Student: The target is an Hpt domain-containing protein from Enterobacterales, with this sequence: MPDSTFLSRFYTTLEVYLSQTAVAARNNDLTNAQKLGHKMLGLCQMFGTAEQVTLCEILENVQSLSSLIHTLERLNSQIEGDKQRS
The binder is a 91-residue minibinder, and its starting sequence is: QDVFAIIAKNAERLEKRGNPEKTVDHLRDGIEDILDSIVEEVEDPEEKISLLEFLLKIVKFFLKFFSDGKVRDLLKEEIKKVEEELKKVED

Structure prediction before any mutation:
């Protein structure tokens, strides 16, 4: 089915960026985390929920490692929940 | 959940928000990332064609929601890119 297969491409692409953002967090690399947040925001503006968009906006503008880790955990939880419901 | 329902909600939100410069930036990134994912990671040409045709329908549908010239021009450019990739696979 194109609908479910297409959403799988969205989730796969988004999860790559989430993994890379986790690496950025471990390296204390806020600049790279912000860039990854921007990329994820682009995907979520089309294919994500309003909550996912908000979390990506926070990541794009993140100013502390603590906020980065917390927001990333929330976003991961939301994406996992959406995948299980689909 | 119907992909087109998701797309319609998001397009309406972006049109209402305004700020066409941000919208262009975000949509270019999102569309090209999905396009690149399909082109680079889907090996079966029949599956790739199906996904590219679906992406093309999505972007054409999305275009209908925007009146701003910059957003419309960006979406038309992305439509051409998807059509070019589709031609490469359909040879």
């Amino acid at each position: 089915m194109p609908d479910s297969t297409f959403l799988s491409r969205f989730y796969t692409t988004l999860e790559v960026y989430l993994s890379q953002t986790a690496v950025a967090a471990r390296n204390n690399d806020l600049t790279n985390a912000q860039k990854l947040g921007h990329k994820m925001l682009g995907l979520c503006q089309m294919f994500g929920t309003a909550e996912q968009v908000t979390l990506c906006e926070i990541l794009e503008n993140v100013q502390s490692l603590s906020s980065l880790i917390h927001t990333l955990e929330r976003l991961n939880s939301q994406i996992e929940g959406d995948k299980q419901r689909s | 959940q119907d992909v087109f329902a998701i797309i319609a909600k998001n397009a309406e939100r972006l049109e209402k928000r305004g700020n066409p410069e941000k919208t262009v930036d975000h949509l270019r990134d999102g569309i090209e990332d999905i396009l690149d994912s399909i082109v680079e990671e889907v090996e079966d040409p029949e599956e790739k064609i199906s996904l590219l045709e679906f992406l093309l329908k999505i972007v054409k549908f999305f275009l209908k929601f925007f009146s701003d010239g910059k957003v419309r021009d960006l979406l038309k450019e992305e439509i051409k890119k998807v059509e070019e990739e589709l031609k490469k696979v359909e040879d």
Where do the two meet?

Tutor: On a helical face of the target. Its greasy part is Phe6, Leu7, Phe10, Leu43, Met46 and Phe47; around that lie Asp3, Arg9, Thr13, Tyr17, His38, Lys39 and Gln45, which offer charge or hydrogen bonds. The binder covers this with three helices. Helix 1 brings Val3, Ile6, Ile7, Asn10 and Arg13; helix 2 brings His26, Asp33, Ile34, Ser37 and Glu41; helix 3 brings Leu51, Phe54, Leu55 and Ile58. Every structure and every ranking we discuss is a computer prediction, with no experiment behind it.

Student: Does p.Ile7Val, in helix 1, together with p.Leu55Phe, in helix 3, weaken or strengthen binding to the target?

Tutor: Strengthens, by prediction, and plainly. Ile7 touches the target's Met46 and Phe47; Val7 keeps only Phe47. Residue 55 stays against Phe6, now with an aromatic ring, which probably suits that aromatic neighbour. The two mutations come together, so neither earns the credit alone. Both enter the baseline.

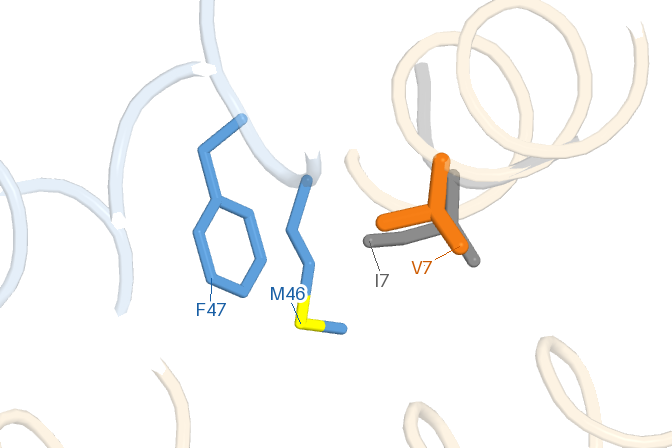
p.Ile7Val beside the target's Met46 and Phe47, with the old side chain gray, the new one orange and the target blue. In every panel, a dashed line is a polar contact in that particular model; the discussion ignores those that don't recur across predictions.

Student: I'm worried p.Asp29Ser and p.Ile34Met, both in helix 2, plus p.Ser50Glu at the start of helix 3, might wreck binding. Should I be?

Tutor: No, the trio is predicted to enhance it. Asp29 gives up a hydrogen bond to the target's His38, and Ser29 only grazes His38 and Lys39. Met34 keeps Ile34's contacts with Phe6, Phe10 and Leu43 and adds Arg9, perhaps because its side chain is longer and flexible. Residue 50 hardly meets the target either way. All three join the baseline.

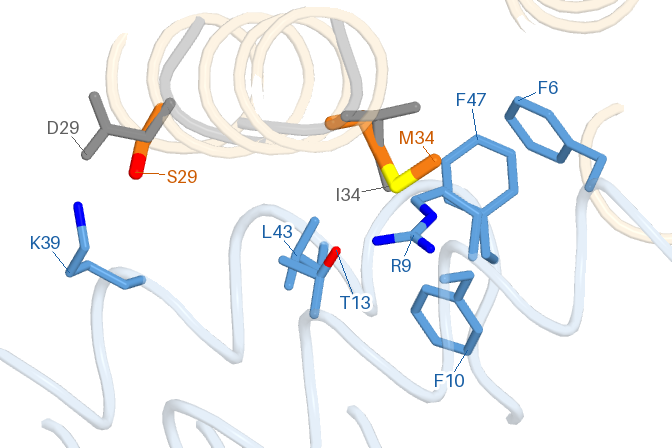
p.Ile34Met and p.Asp29Ser, with the target's Phe6, Arg9, Phe10, Lys39 and Leu43.

Student: Assuming the mutant with p.Gln1Asn, in the N-terminal loop, and p.Asp33Phe, in helix 2, were built, would it beat the baseline at binding the target?

Tutor: Probably not; it is predicted to fall short. Asp33 hydrogen-bonds to the target's Tyr17 and pairs with Lys39's charge. Phe33 swaps that for contacts with Thr13, Tyr17, Lys39 and Leu43. More contact doesn't help here, possibly because the ring is too bulky for the spot. Asn1 also loses Gln1's hold on Leu7. The baseline stands.

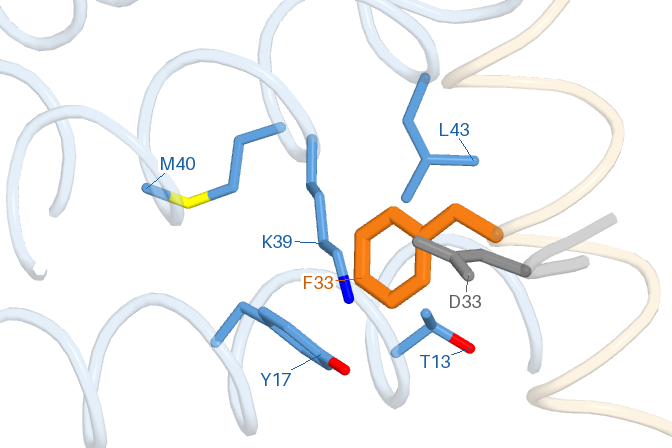
p.Asp33Phe near the target's Thr13, Tyr17, Lys39 and Leu43.

Student: Does p.Asn10Asp, in helix 1, with p.Ser29Tyr, in helix 2, weaken or strengthen binding to the target?

Tutor: Weakens, and the predicted drop is large. Asn10 lies against the target's Gln45 and Met46 and hydrogen-bonds to the backbone of Met46 and Gly48. Asp10 still bonds to backbone, at Phe47 and Gly48, but it adds a negative charge with no positive partner among its contacts, which may be costly. Tyr29 gains contact with His38, and that doesn't rescue the pair. Neither is kept.

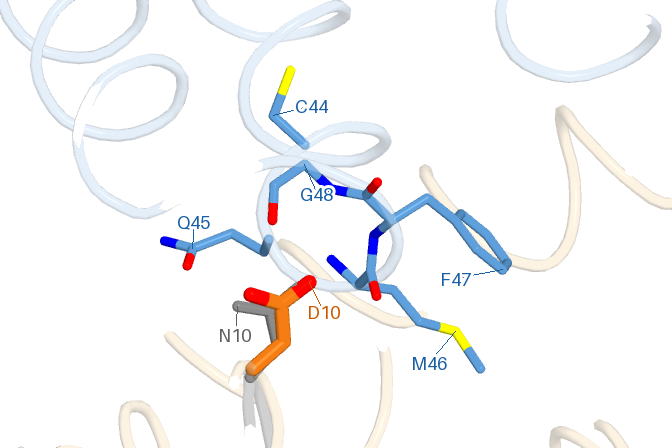
p.Asn10Asp with the target's Gln45, Met46, Phe47 and Gly48.

Student: I'm worried p.Arg13Glu, in helix 1, and p.Val42Trp, in the loop after helix 2, might wreck binding. Should I be?

Tutor: Yes, binding is predicted to worsen. Arg13 sits by the target's Ala50, and Glu13 has no lasting contact at all. Trp42 keeps Val42's contact with Arg9 and reaches Thr5 too, yet Leu51 lets go of Phe6. The extra bulk at 42 may disturb its neighbours, though the two mutations can't be separated. The baseline is unchanged.

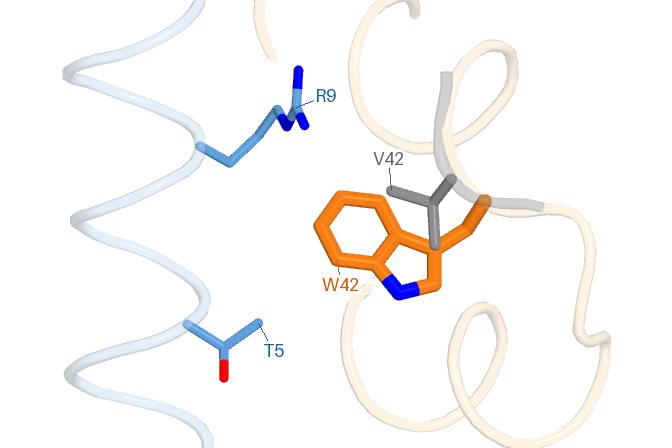
p.Val42Trp beside the target's Thr5 and Arg9.

Student: Assuming the mutant with p.Gln1Lys, in the N-terminal loop, and p.Phe54Gln, in helix 3, were built, would it beat the baseline?

Tutor: Probably not; they're predicted to be about even. Lys1 keeps Gln1's contact with the target's Leu7 and gains a salt bridge with Asp82, as opposite charges allow. Gln54 merely brushes Phe6, where Phe54 covers Pro2, Asp3 and Phe6. A gain at one end may be offsetting a loss at the other. The baseline stays.

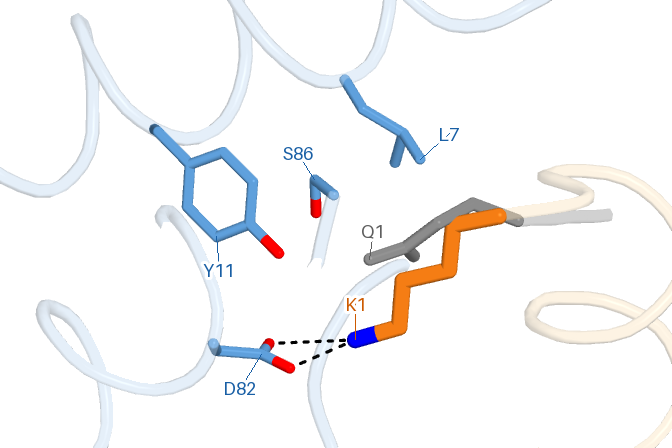
p.Gln1Lys with the target's Leu7 and Asp82.

Student: Does the set p.Gln1Arg, p.Ile6Val in helix 1 and p.Glu41Val at the end of helix 2 weaken or strengthen binding to the target?

Tutor: Neither; the prediction is about steady. Arg1 holds Leu7 and forms a salt bridge with the target's Asp82. Val6 stays on Phe47, as Ile6 does. Val41 gives up Glu41's salt bridge with Arg9 but still touches that residue. One salt bridge arrives as another goes, which may be why little changes. None is carried forward.

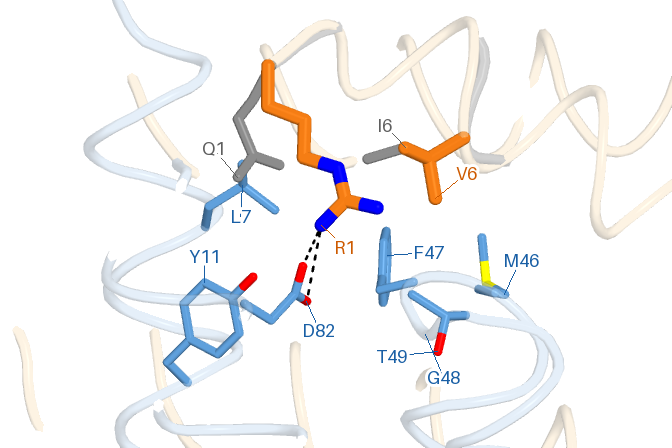
p.Gln1Arg and p.Ile6Val, with the target's Leu7, Phe47 and Asp82.

Student: I'm worried p.Asp25Val, in helix 2, and p.Phe55Leu, in helix 3, might wreck binding. Should I be?

Tutor: No, the pair seems to leave predicted binding alone. Residue 25 only skims the target's His38, whether it is Asp or Val. Leu55 rests on Phe6 just as Phe55 does, so either greasy side chain appears to serve there. The baseline keeps Asp25 and Phe55.

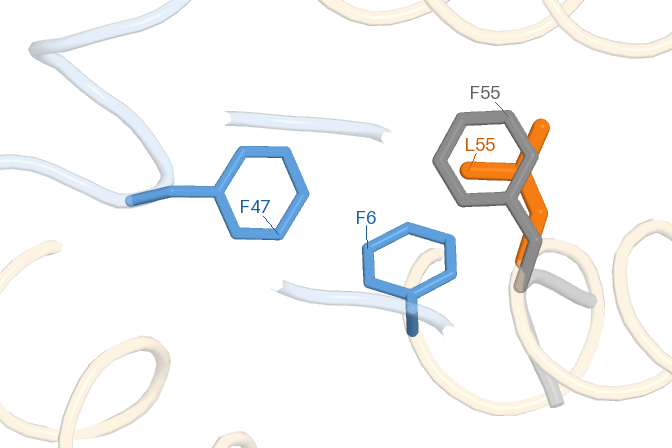
p.Phe55Leu against the target's Phe6 and Phe47.

Student: Assuming the mutant with p.Asp25Met and p.Leu27Met, in helix 2, and p.Phe55Arg, in helix 3, were built, would it beat the baseline?

Tutor: Probably not; it is predicted to fall far short. Met27 loses Leu27's contact with the target's Met46, and Ile31 drops that residue as well. Arg55 still touches Phe6, but it puts a charge on a greasy surface, a likely handicap. Met25 skims His38 as Asp25 does. With three mutations at once, the blame can't be divided, and none is kept.

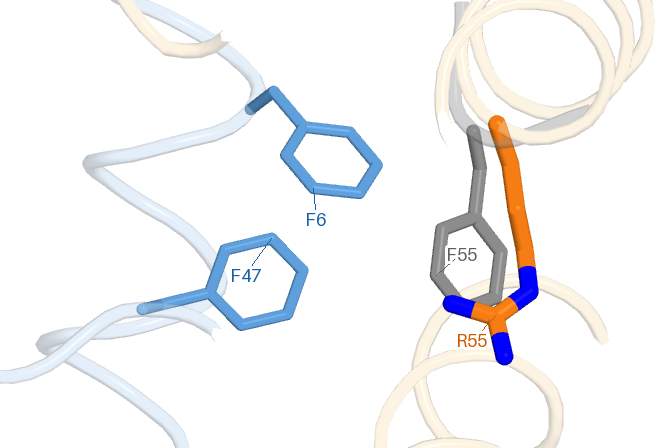
p.Phe55Arg beside the target's Phe6 and Phe47.

Student: Does p.Leu14Gln, in helix 1, with p.Ser37Gly, in helix 2, weaken or strengthen binding to the target?

Tutor: Weakens, by prediction. Gln14 actually adds a hydrogen bond to the target's Gln45, which Leu14 simply lies against. Ser37 hydrogen-bonds to Arg9 and Thr13; Gly37 has no side chain, so only a backbone bond to Arg9 remains. That loss is a plausible cause, though the pair is tested only together. The baseline holds.

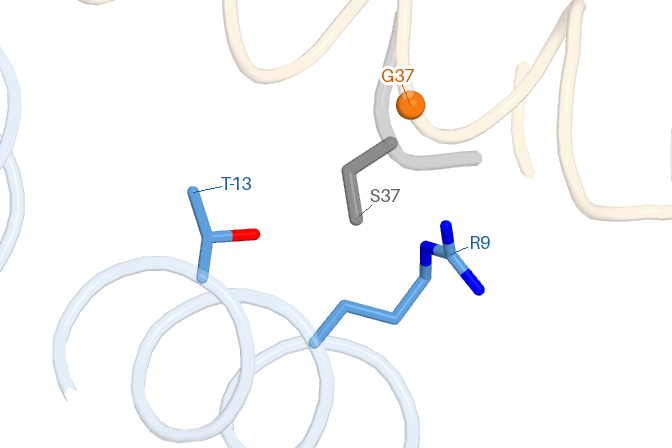
p.Ser37Gly near the target's Arg9 and Thr13.

Student: I'm worried p.Gln1Met, in the N-terminal loop, and p.Ile6Thr, in helix 1, might wreck binding. Should I be?

Tutor: No, predicted binding stays about level. Met1 has a looser hold on the target's Leu7 than Gln1. Thr6 remains on Phe47, where Ile6 sits, perhaps because it is still compact and uncharged. Neither mutation is adopted.

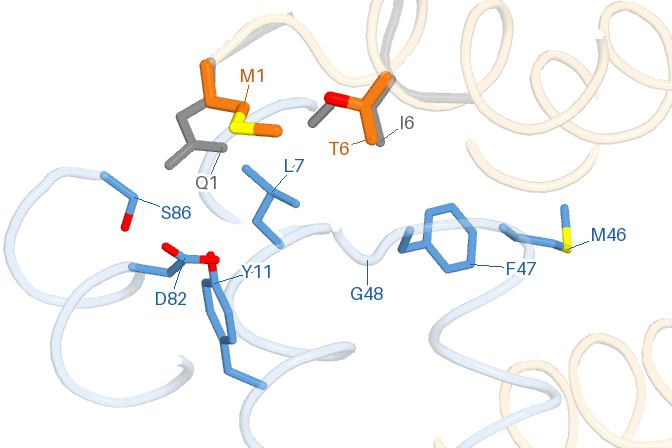
p.Ile6Thr and p.Gln1Met, with the target's Leu7 and Phe47.

Student: Assuming the mutant with p.Met34Gln, in helix 2, and p.Phe55Leu, in helix 3, were built, would it beat the baseline?

Tutor: Probably not; the prediction has it falling short. Gln34 touches the target's Phe6, Phe10 and Phe47 but loses Met34's contacts with Arg9 and Leu43. Leu55 keeps Phe6, and the same change beside p.Asp25Val leaves the prediction level. Suspicion therefore falls on Gln34, probably too polar for such greasy surroundings. Met34 stays.

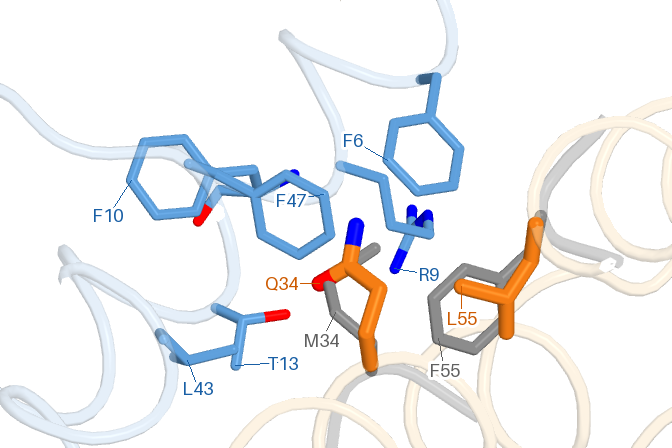
p.Met34Gln and p.Phe55Leu, with the target's Phe6, Arg9, Phe10, Leu43 and Phe47.

Student: Does p.Ser29Asp, in helix 2, with p.Ile58Ala, in helix 3, weaken or strengthen binding to the target?

Tutor: Neither; it's predicted to hold about steady. Asp29 regains the hydrogen bond to the target's His38 that Ser29 lacks. Ala58, being smaller, keeps Phe47 but loses Ile58's contact with Phe6. The two effects may cancel. The baseline keeps Ser29 and Ile58.

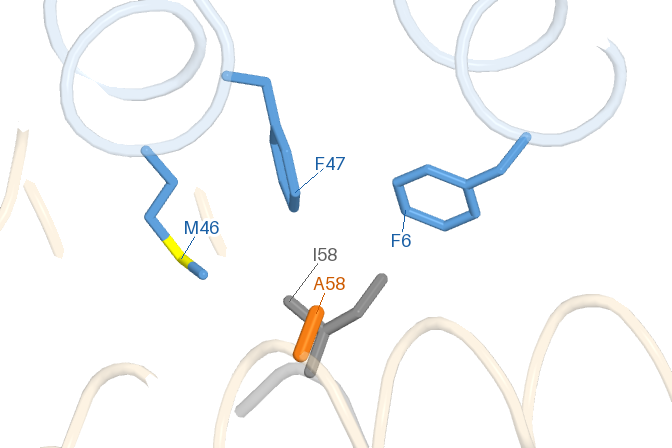
p.Ile58Ala near the target's Phe6 and Phe47.

Student: I'm worried p.Val3Ile in helix 1, p.His26Asn in helix 2 and p.Phe55Leu in helix 3 might wreck binding. Should I be?

Tutor: No, the trio seems to leave predicted binding alone. Ile3 adds the target's Phe6 to Val3's contacts with Asp3, Leu7 and Phe47, but the backbone hydrogen bond to Asp3 goes. Asn26 trades His26's bonds to His38 and Glu60 for one to Gln45, so one polar partner may be replacing others. Nothing is carried forward.

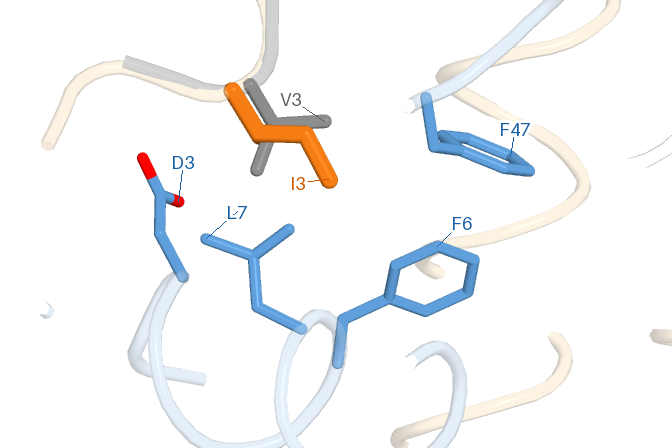
p.Val3Ile with the target's Asp3, Phe6, Leu7 and Phe47.

Student: Assuming the mutant with p.Asn10Leu and p.Arg13Leu, both in helix 1, were built, would it beat the baseline?

Tutor: Probably not; it is predicted to fall short. Leu10 touches a longer stretch of the target, Gln45 through Thr49, but can't make Asn10's hydrogen bonds to the backbone of Met46 and Gly48. That loss probably matters more than the added contact. Leu13 only grazes Ala50. Asn10 and Arg13 stay.

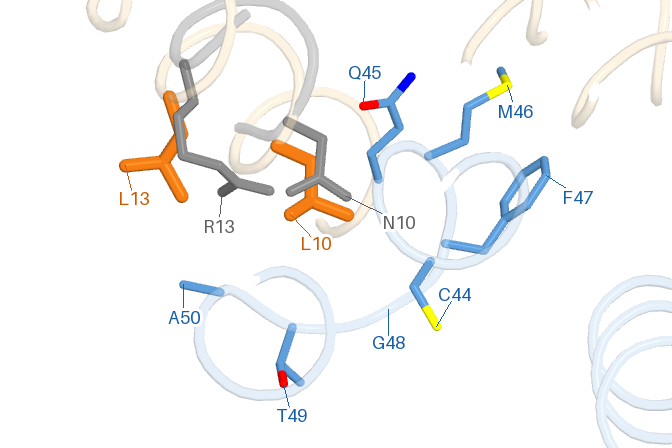
p.Asn10Leu and p.Arg13Leu, with the target's Gln45, Met46, Phe47, Gly48 and Ala50.

Student: Does p.Phe4Met, in helix 1, with p.Asp33Thr, in helix 2, weaken or strengthen binding to the target?

Tutor: Strengthens, by a plain margin in the prediction. Phe4 has no steady contact, and Met4 just grazes the target's Asp3. Thr33 gives up Asp33's hydrogen bond to Tyr17 and salt bridge with Lys39, keeps touching Tyr17 and gains Leu43. A small, uncharged side chain may suit that mixed spot better, though Met4 arrives at the same time. Both join the baseline.

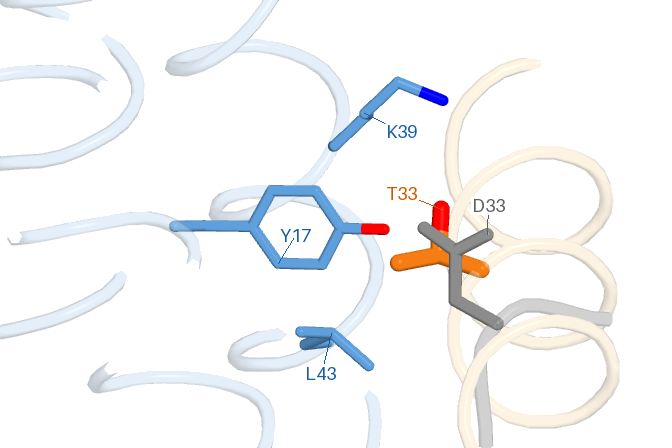
p.Asp33Thr with the target's Tyr17, Lys39 and Leu43.

Student: I'm worried p.Asp2Gln, in the N-terminal loop, with p.Ile6Asp and p.Arg13Ala, in helix 1, might wreck binding. Should I be?

Tutor: Yes, binding is predicted to worsen, and by a lot. Ile6 covers the target's Leu7 and Phe47; Asp6 only skims Gly48, and a charge is a poor match for that greasy pair. Ala13 also loses Arg13's hydrogen bond to Gln45. Gln2 does remove a like charge near Asp3, without saving the set. The baseline is untouched.

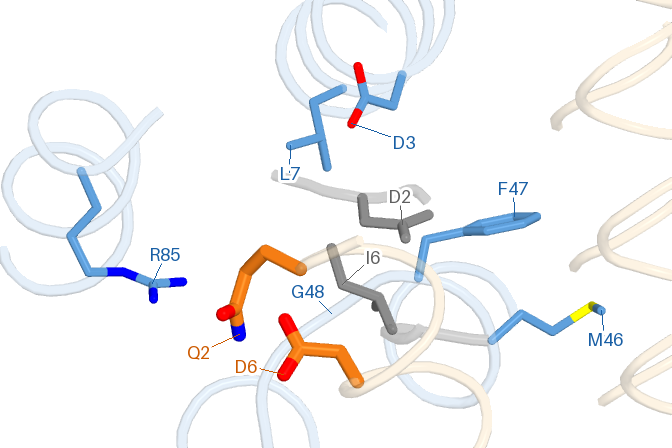
p.Ile6Asp and p.Asp2Gln, with the target's Asp3, Leu7, Phe47 and Gly48.

Student: Assuming the mutant with p.Val3Ile, in helix 1, and p.Thr33Asp, in helix 2, were built, would it beat the baseline?

Tutor: Probably not; it is predicted to fall short. Ile3 adds the target's Phe47 but loses the backbone bond to Asp3. Asp33 recovers its bond to Tyr17 and salt bridge with Lys39, while Leu43 is given up. Those polar contacts seem not to repay the loss, which fits Thr33's earlier showing. Val3 and Thr33 remain.

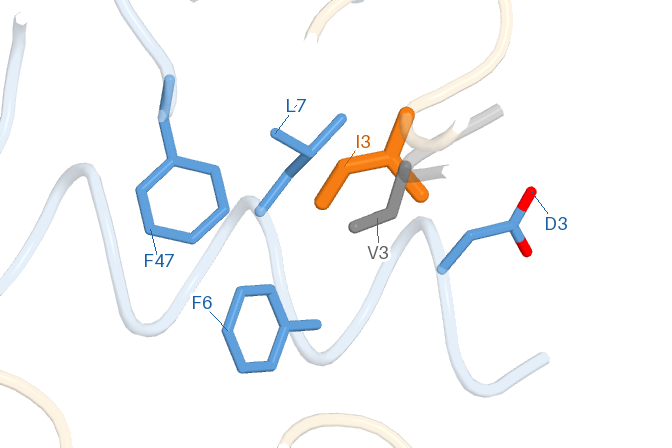
p.Val3Ile beside the target's Asp3, Phe6, Leu7 and Phe47.

Student: Does the set p.Asn10Leu and p.Arg17His, in helix 1, with p.Thr33Val, in helix 2, weaken or strengthen binding to the target?

Tutor: Weakens, by prediction. Leu10 again forfeits the hydrogen bonds to the backbone of Met46 and Gly48, a likely cost. His17 loses a faint touch on Gln45 and Glu57. Val33 holds Tyr17 and Leu43 and adds Lys39, so its contacts don't explain the drop. The baseline stays as it is.

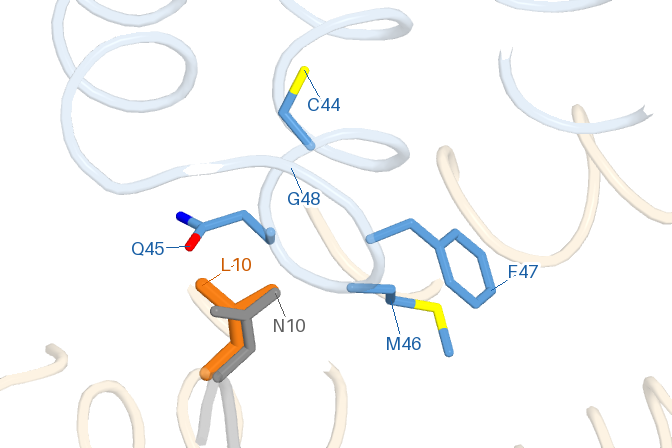
p.Asn10Leu with the target's Gln45, Met46, Phe47 and Gly48.

Student: So which design comes out best overall?

Tutor: The baseline that took in p.Phe4Met and p.Asp33Thr, on top of p.Ile7Val, p.Asp29Ser, p.Ile34Met, p.Ser50Glu and p.Leu55Phe. It is predicted to be far better than the start, though whether it truly binds is unknown. Its sequence is: QDVMAIVAKNAERLEKRGNPEKTVDHLRSGIETMLDSIVEEVEDPEEKIELLEFFLKIVKFFLKFFSDGKVRDLLKEEIKKVEEELKKVED

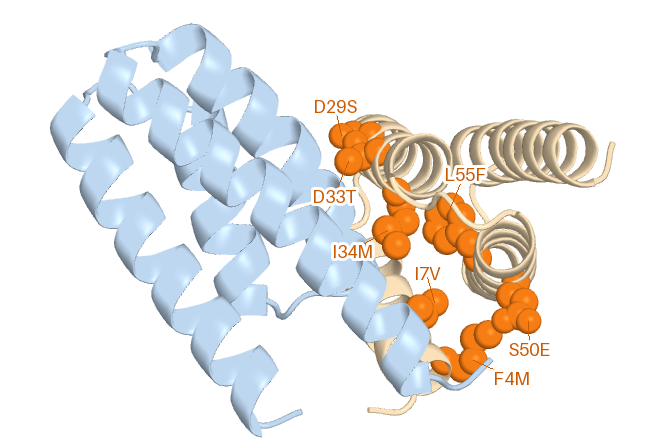
The whole final complex, target pale blue and binder pale orange, with the side chains that differ from the start as orange spheres.

Student: What does this target want from a binder?

Tutor: The predictions favor a greasy core with a few well-placed polar groups. Position 34 meets the target's Phe6, Phe10 and Leu43 and favors a flexible, greasy side chain such as Met; Gln looks poor. Position 55, against Phe6, accepts Phe or Leu, while Arg appears only in a set that does badly. Position 6 tolerates Ile, Val or Thr near Phe47, but Asp is best avoided.

Position 10 favors Asn, whose hydrogen bonds reach the target's backbone; both Leu sets and the Asp pair lose ground. Position 33, beside Tyr17 and Leu43, favors small, uncharged Thr over Asp or bulky Phe, with Val unsettled because it is tried alongside Leu10. Keeping Arg13 and Ser37 also looks prudent, since every set that replaces either one does worse, though always in company.

Elsewhere there is slack: Lys or Arg at position 1, Val at 41 and Ala at 58 all appear in sets that stay level. Above all, the predictions warn against counting contacts or salt bridges as progress in themselves. Phe33, Leu10 and Trp42 all touch more of the target in mutants that fall short.